# Mutating a minibinder against threonylcarbamoyl-AMP synthase

The target was threonylcarbamoyl-AMP synthase from Bacillota.

Target sequence: MKYRHYAPKAPVTVVRGEPEKTAEYIKDRLGKNTGIICFEEFADMFPGHAVESIGRSDDKETQARRVFDALRSFDSKDVTEIFAQCPDETGIGFATANRLKKAAGFHIIDLEI

Starting binder sequence: QEDEDFYRAIIEIFMQGTREEKPIFREFLKAEMAFFKEYARRSGGGDEEEVEEMEELFEMLYALMEKDLEQQ

Co-folded model of the target and the binder:
Amino acid sequence: MKYRHYAPKAPVTVVRGEPEKTAEYIKDRLGKNTGIICFEEFADMFPGHAVESIGRSDDKETQARRVFDALRSFDSKDVTEIFAQCPDETGIGFATANRLKKAAGFHIIDLEI
Amino acid sequence: QEDEDFYRAIIEIFMQGTREEKPIFREFLKAEMAFFKEYARRSGGGDEEEVEEMEELFEMLYALMEKDLEQQ
């Protein structure tokens, strides 16, 4: 394998789309032990689940700063899967989104199609 | 090669960024390098030469960003 799967042990899925739609998609697909990486304004939508906020959906600087620790946090958690909301992919968001996509092994659900 | 396309895109976006935006990319790349090193040790990457090459690439990109910021 030319590239490495630098990721939490649990499989990660990245969900691309409008923040409200991606949050609802994730909520509709919660399993018993699903972890979530989400924007701050949606953090209360997943009671009973492990949630890591990466900041507000319009705060790309905070997202870029938090994405690494959000991924690290799941190393010690008993989750069977992780869903992550995808940042807006312009500017620094391109880099943040790429880090999440690498963590997911490019397993991406694209709601904008 | 996929890594090369990503880093080319990052440099292009960095160069077009405002004075306020550029330090965020530098900070991100530093964190990305730390993340890569931490997880490379866990994954059993196999080829130490490839790991070293990636580290050298990260250091070169970081140095380019530092130099550009010093001239701004």

All structures and effects on binding described here were predicted by computer, not measured in a laboratory.

## The face of the binder's second helix

The first trial, E27R/A31S, decreased predicted affinity sharply. In the starting binder, Glu27 formed a salt bridge with target Arg65, and Ala31 lay against target Phe68. The variant had no reliable bound position, perhaps because arginine faced a like charge and serine brought polarity to a nonpolar contact.

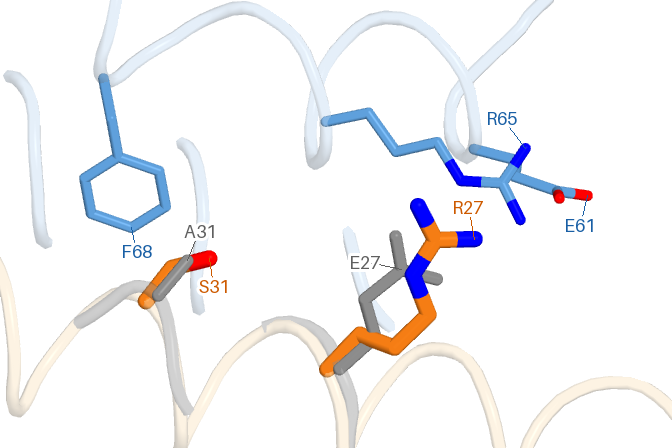
E27R/A31S overlaid on the earlier pose near target Glu61, Arg65 and Phe68, with old side chains gray, new ones orange and target residues blue. Only one of the repeated predictions is pictured each time, with dashes for its possible hydrogen bonds; the discussion ignores those that don't recur across predictions.

A31V/F35Y also brought a large decrease in predicted affinity. Binder Phe35 had nestled among target Tyr6, Phe68, Leu71, Arg72 and Arg99, but this variant could not be placed with confidence. Valine branches close to the backbone and suits helices less well than alanine, which may have contributed.

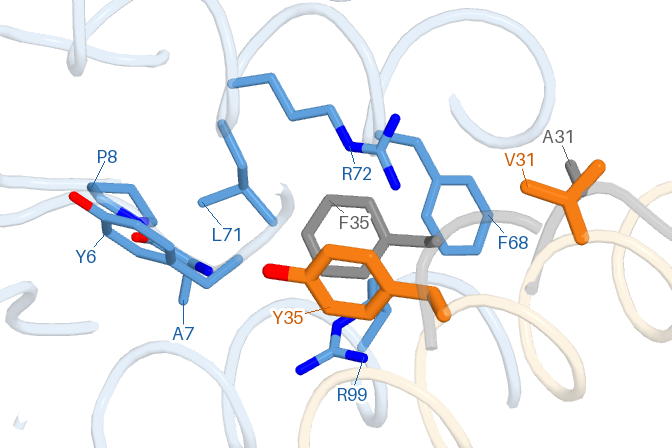
A31V/F35Y with target Tyr6, Phe68, Leu71, Arg72 and Arg99.

With K22Q/F35Y, predicted affinity decreased. Binder Tyr35 kept the phenylalanine's contacts and added a hydrogen bond to the backbone of target Tyr6, while neither residue at position 22 steadily touched the target. These contacts did not explain the decline.

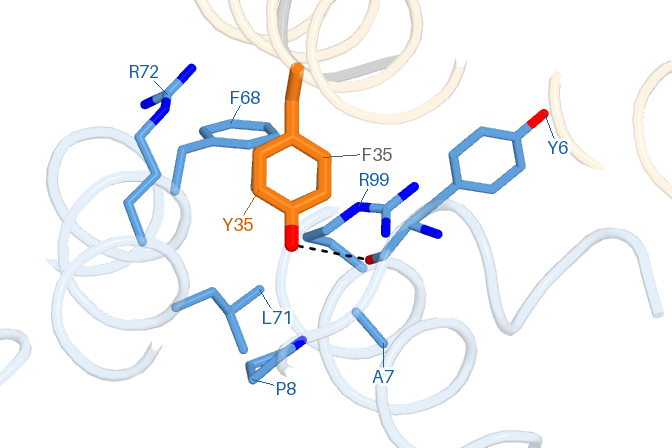
F35Y among target Tyr6, Phe68, Leu71, Arg72 and Arg99.

Predicted affinity fell steeply for F25S/E50W, whose placement was uncertain. Binder Phe25 had covered target Gly91 and Ile92, a patch that small, polar serine would probably leave exposed. Binder Glu50, in the third helix, had only grazed target Lys2 and Arg4.

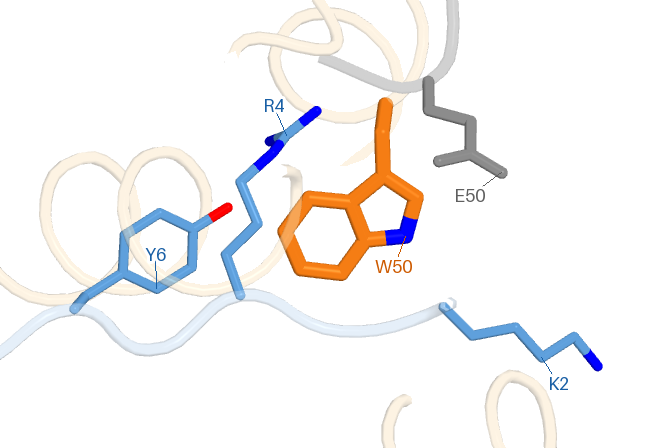
E50W overlaid on the earlier pose near target Lys2, Arg4 and Tyr6.

I24W/E32W greatly decreased predicted affinity and gave no dependable binding geometry. Binder Ile24 had touched target Glu61 and Ile92, while binder Glu32 lay against target Phe68 and formed salt bridges with Arg99 and Lys102. Tryptophan could not replace that charge and may have crowded either site.

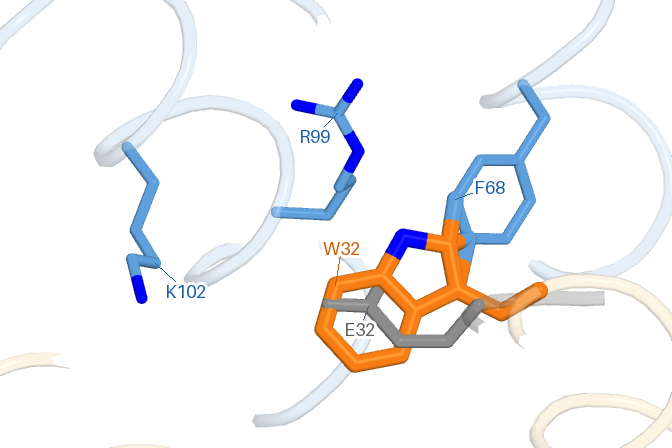
E32W beside target Phe68, Arg99 and Lys102.

## Aromatic positions and the flanking helices

F6Y/F35Y greatly increased predicted affinity. In the first helix, binder Tyr6 kept the phenylalanine's contacts with target Phe94 and Asn98 but not Ala95. Binder Tyr35 again hydrogen-bonded to the backbone of target Tyr6, though it no longer touched Arg99. Binder Glu32 and Phe36 now packed against that arginine, Glu32 lost its bridge to target Lys102, and binder Glu50 reached target Met1.

Since F35Y had also appeared in two poorer variants, its hydrogen bond alone seemed insufficient to explain the gain. Both mutations were carried forward in the best design so far.

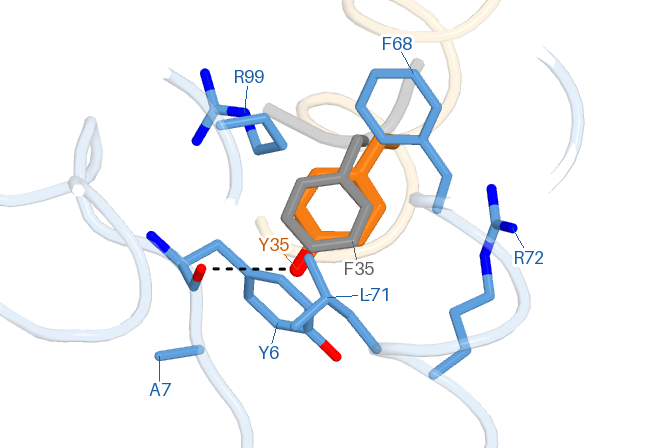
F35Y with target Tyr6, Ala7, Phe68, Leu71, Arg72 and Arg99.

A large decrease in predicted affinity followed E32P/M54L, with no trustworthy placement of the binder. Proline removed the charge that paired with target Arg99 and, lacking a backbone amide hydrogen, probably disturbed the second helix. Binder Met54 had rested against target Met1, but the effect of leucine could not be separated out.

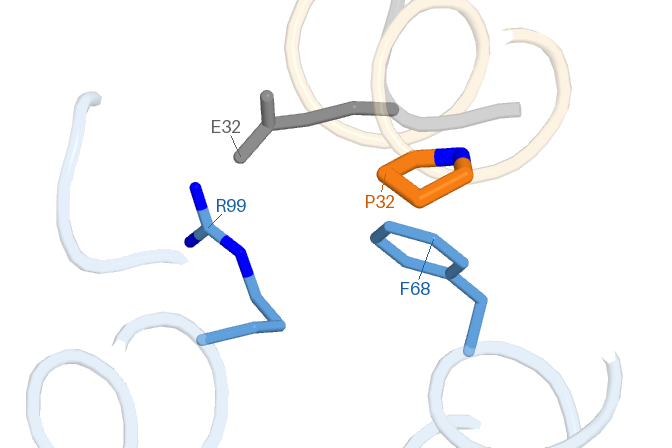
E32P overlaid on the earlier pose near target Phe68 and Arg99.

Y7P/D47P decreased predicted affinity markedly. Binder Tyr7 and the loop residue Asp47 had only brushed target Arg99 and Tyr3, respectively, and neither proline made steady contact. Binder Phe36 left target Arg99, although binder Asp3 reached target Lys102 and Phe106, and Glu32 regained its Lys102 bridge. Backbone strain, particularly from proline in the first helix, was a plausible cause.

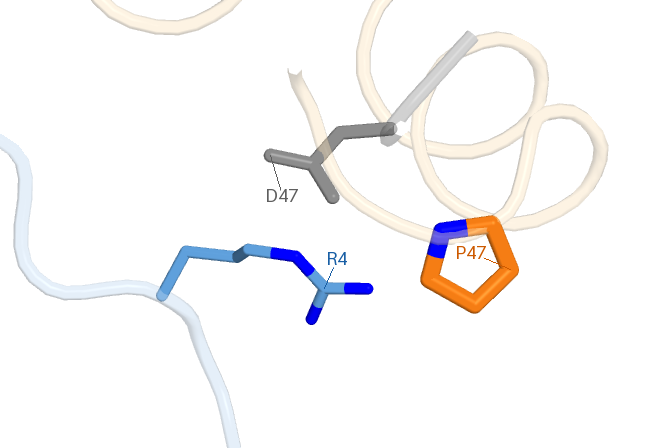
D47P near target Arg4, with the old binder overlaid on the new pose.

For Y35N/E50A, predicted affinity dropped substantially. Binder Asn35 touched target Phe68 and hydrogen-bonded to Arg72, but lost the tyrosine's contacts with Tyr6 and Leu71. Binder Ala50 did not reach target Met1. The binder shifted, and its Glu32 and Phe36 no longer packed against target Arg99. A new hydrogen bond apparently could not compensate for the lost packing.

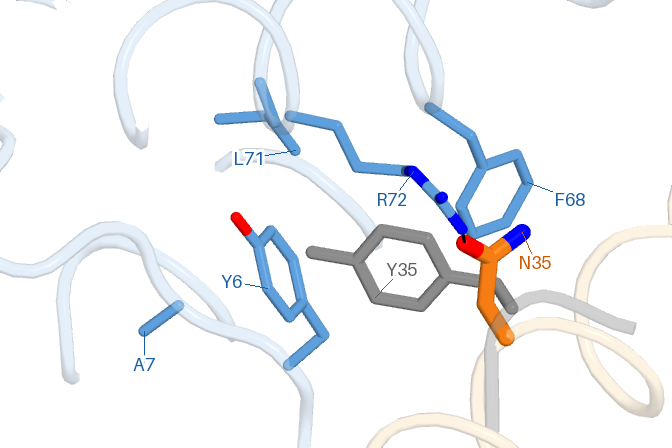
Y35N among target Tyr6, Ala7, Phe68, Leu71 and Arg72.

F28W/Y35L produced a large decrease in predicted affinity. Binder Phe28 had fitted among target Ala64, Phe68, Ile92, Ala95 and Thr96, whereas tryptophan lost Ala64 and Thr96. Binder Leu35 touched target Arg99 but gave up Leu71, Arg72 and the backbone hydrogen bond. The binder moved, gaining contacts with target Tyr3 and Lys102 but breaking the salt bridge from its Arg42 to target Asp75. Shape seemed to matter here as well as hydrophobicity.

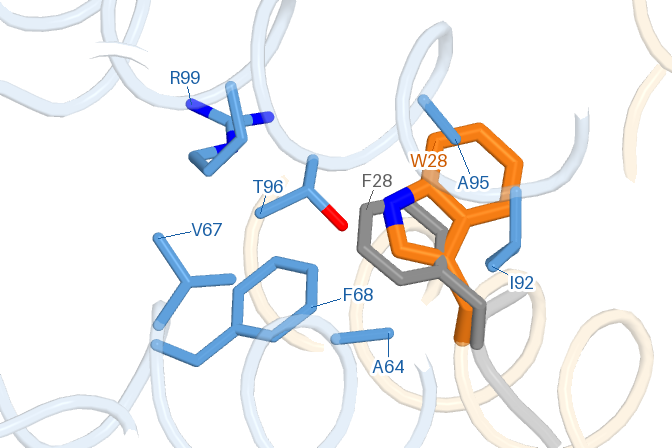
F28W among target Ala64, Phe68, Ile92, Ala95 and Thr96.

Predicted affinity decreased with E53M/M54E. Binder position 53 made no steady contact before or after, while position 54 exchanged packing against target Met1 for a hydrogen bond to target Tyr3. Binder Glu32 recovered its bridge to target Lys102, but it and Phe36 lost their packing against Arg99, which may have outweighed the polar gains.

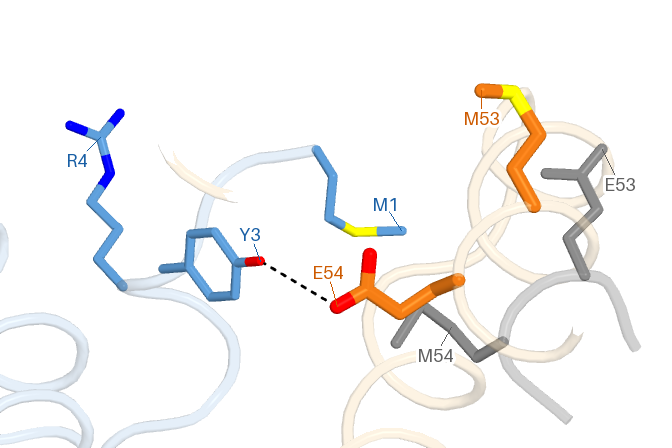
E53M/M54E near target Met1, Tyr3 and Arg4.

## Around the target's Arg65 to Arg72 stretch

T18S/E38D increased predicted affinity. Binder position 18, in a loop, had no steady target contact with either residue, and the shorter Asp38 preserved the glutamate's salt bridge to target Arg72. Binder Tyr39 now packed against that arginine, while binder Glu50 left target Met1 and hydrogen-bonded to target Tyr6. The shorter acid may have allowed a closer fit, though neither mutation was tested alone. Both joined the best design so far.

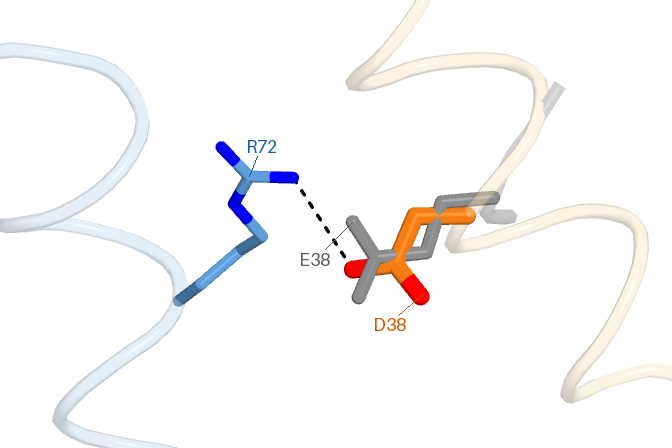
E38D beside target Arg72.

E2A/F25M sharply decreased predicted affinity. Binder position 2 lost its contact with target Met1 and only skimmed Tyr3, while binder Met25 kept target Ile92 but lost Gly91. Binder Tyr6 left target Phe94 and touched Lys102, and binder Ile10 lost Phe94 and Ala95. The phenyl ring at position 25 may have helped seat the first helix.

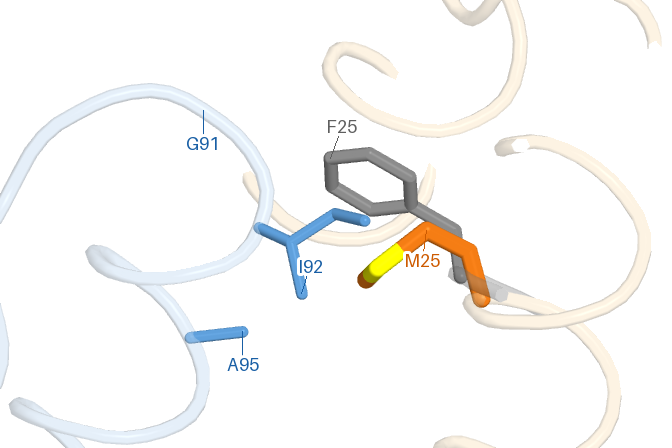
F25M near target Gly91, Ile92 and Ala95.

Predicted affinity increased with G17Q/A31L. Binder Gln17, in a loop, made only glancing contact with target Gly91. Binder Leu31 retained the alanine's contact with target Phe68 and extended to Arg65. Binder Ile24 also gained packing against target Ala64 and Arg65, as did binder Glu27 against Arg65. Leucine, longer and more helix-friendly than the serine and valine tried earlier, plausibly filled space beside the arginine's nonpolar stem. Both mutations were kept.

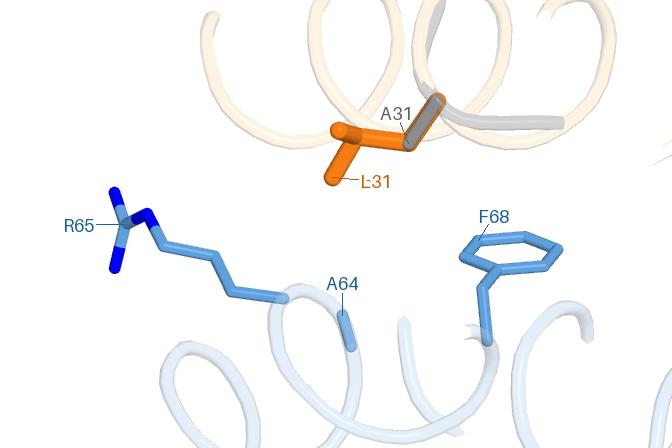
A31L with target Ala64, Arg65 and Phe68.

I24H/Y35V decreased predicted affinity greatly, leaving the binder's position unresolved. Histidine put a polar ring where binder Ile24 had met target Glu61, Ala64, Arg65 and Ile92. Valine lacked the hydroxyl of binder Tyr35 and was probably too short to span target Tyr6, Phe68 and Leu71.

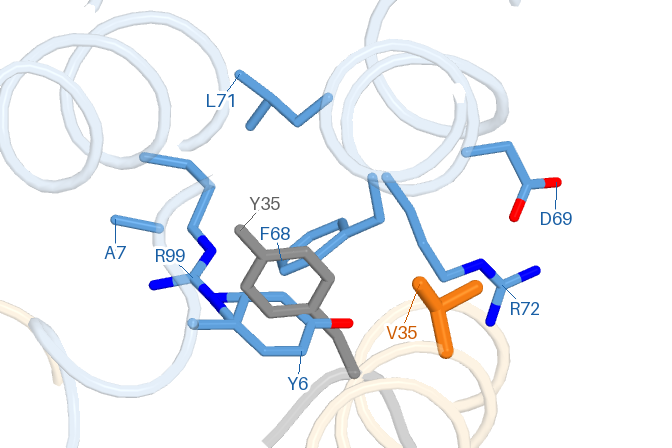
Y35V among target Tyr6, Phe68, Leu71, Arg72 and Arg99.

E20D/E32Q led to a steep decrease in predicted affinity, without a credible bound arrangement. Binder Glu20 had only lightly touched target Glu61, whereas binder Glu32 had packed against target Phe68 and formed a salt bridge with Arg99. Glutamine preserved the size but removed the charge, suggesting that the charge mattered, although E20D could also have contributed.

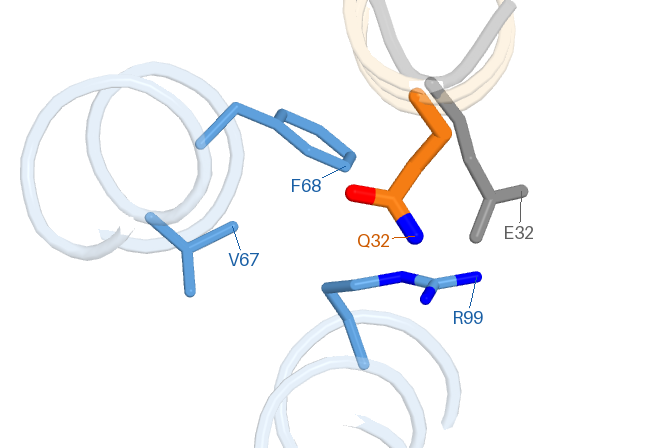
E32Q overlaid on the earlier pose near target Val67, Phe68 and Arg99.

## What the target favors

The best design overall carried F6Y/G17Q/T18S/A31L/F35Y/E38D. Its predicted affinity was far higher than that of the starting binder, and its interface was modelled with confidence.

Final binder sequence: QEDEDYYRAIIEIFMQQSREEKPIFREFLKLEMAYFKDYARRSGGGDEEEVEEMEELFEMLYALMEKDLEQQ

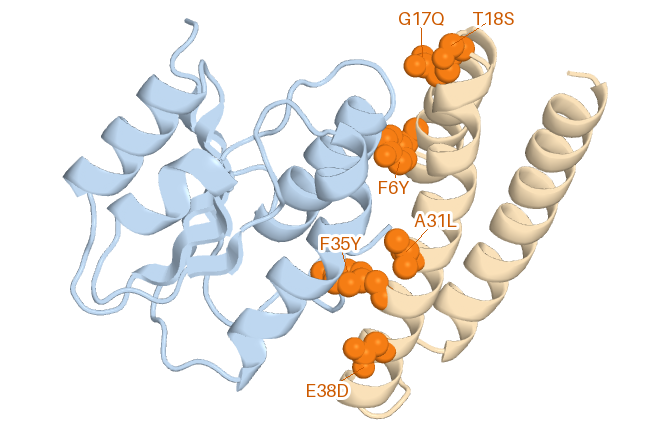
The final complex, with the target pale blue, the binder pale orange and side chains that differ from the start shown as orange spheres.

The predictions favored a well-fitted nonpolar face on the binder's second helix: Ile24, Phe25, Phe28 and Leu31, covering target Ala64, Phe68, Gly91, Ile92 and the stem of Arg65. They favored a large aromatic residue at binder position 35, between target Tyr6, Phe68 and Leu71, where tyrosine could also hydrogen-bond to the backbone. From the first helix, binder Tyr6, Ala9, Ile10 and Ile13 gathered around target Phe94.

Complementary charges bordered this face, with binder Glu27, Glu32 and Asp38 meeting target Arg65, Arg99 and Arg72, respectively, and binder Arg42 meeting target Asp75. The predictions disfavored variants that removed the negative charge at binder position 27 or 32, put proline in a helix, replaced Ile24, Phe25 or Phe28, or shrank position 35. Because mutations were tested in pairs, each preference for a single position remained an inference.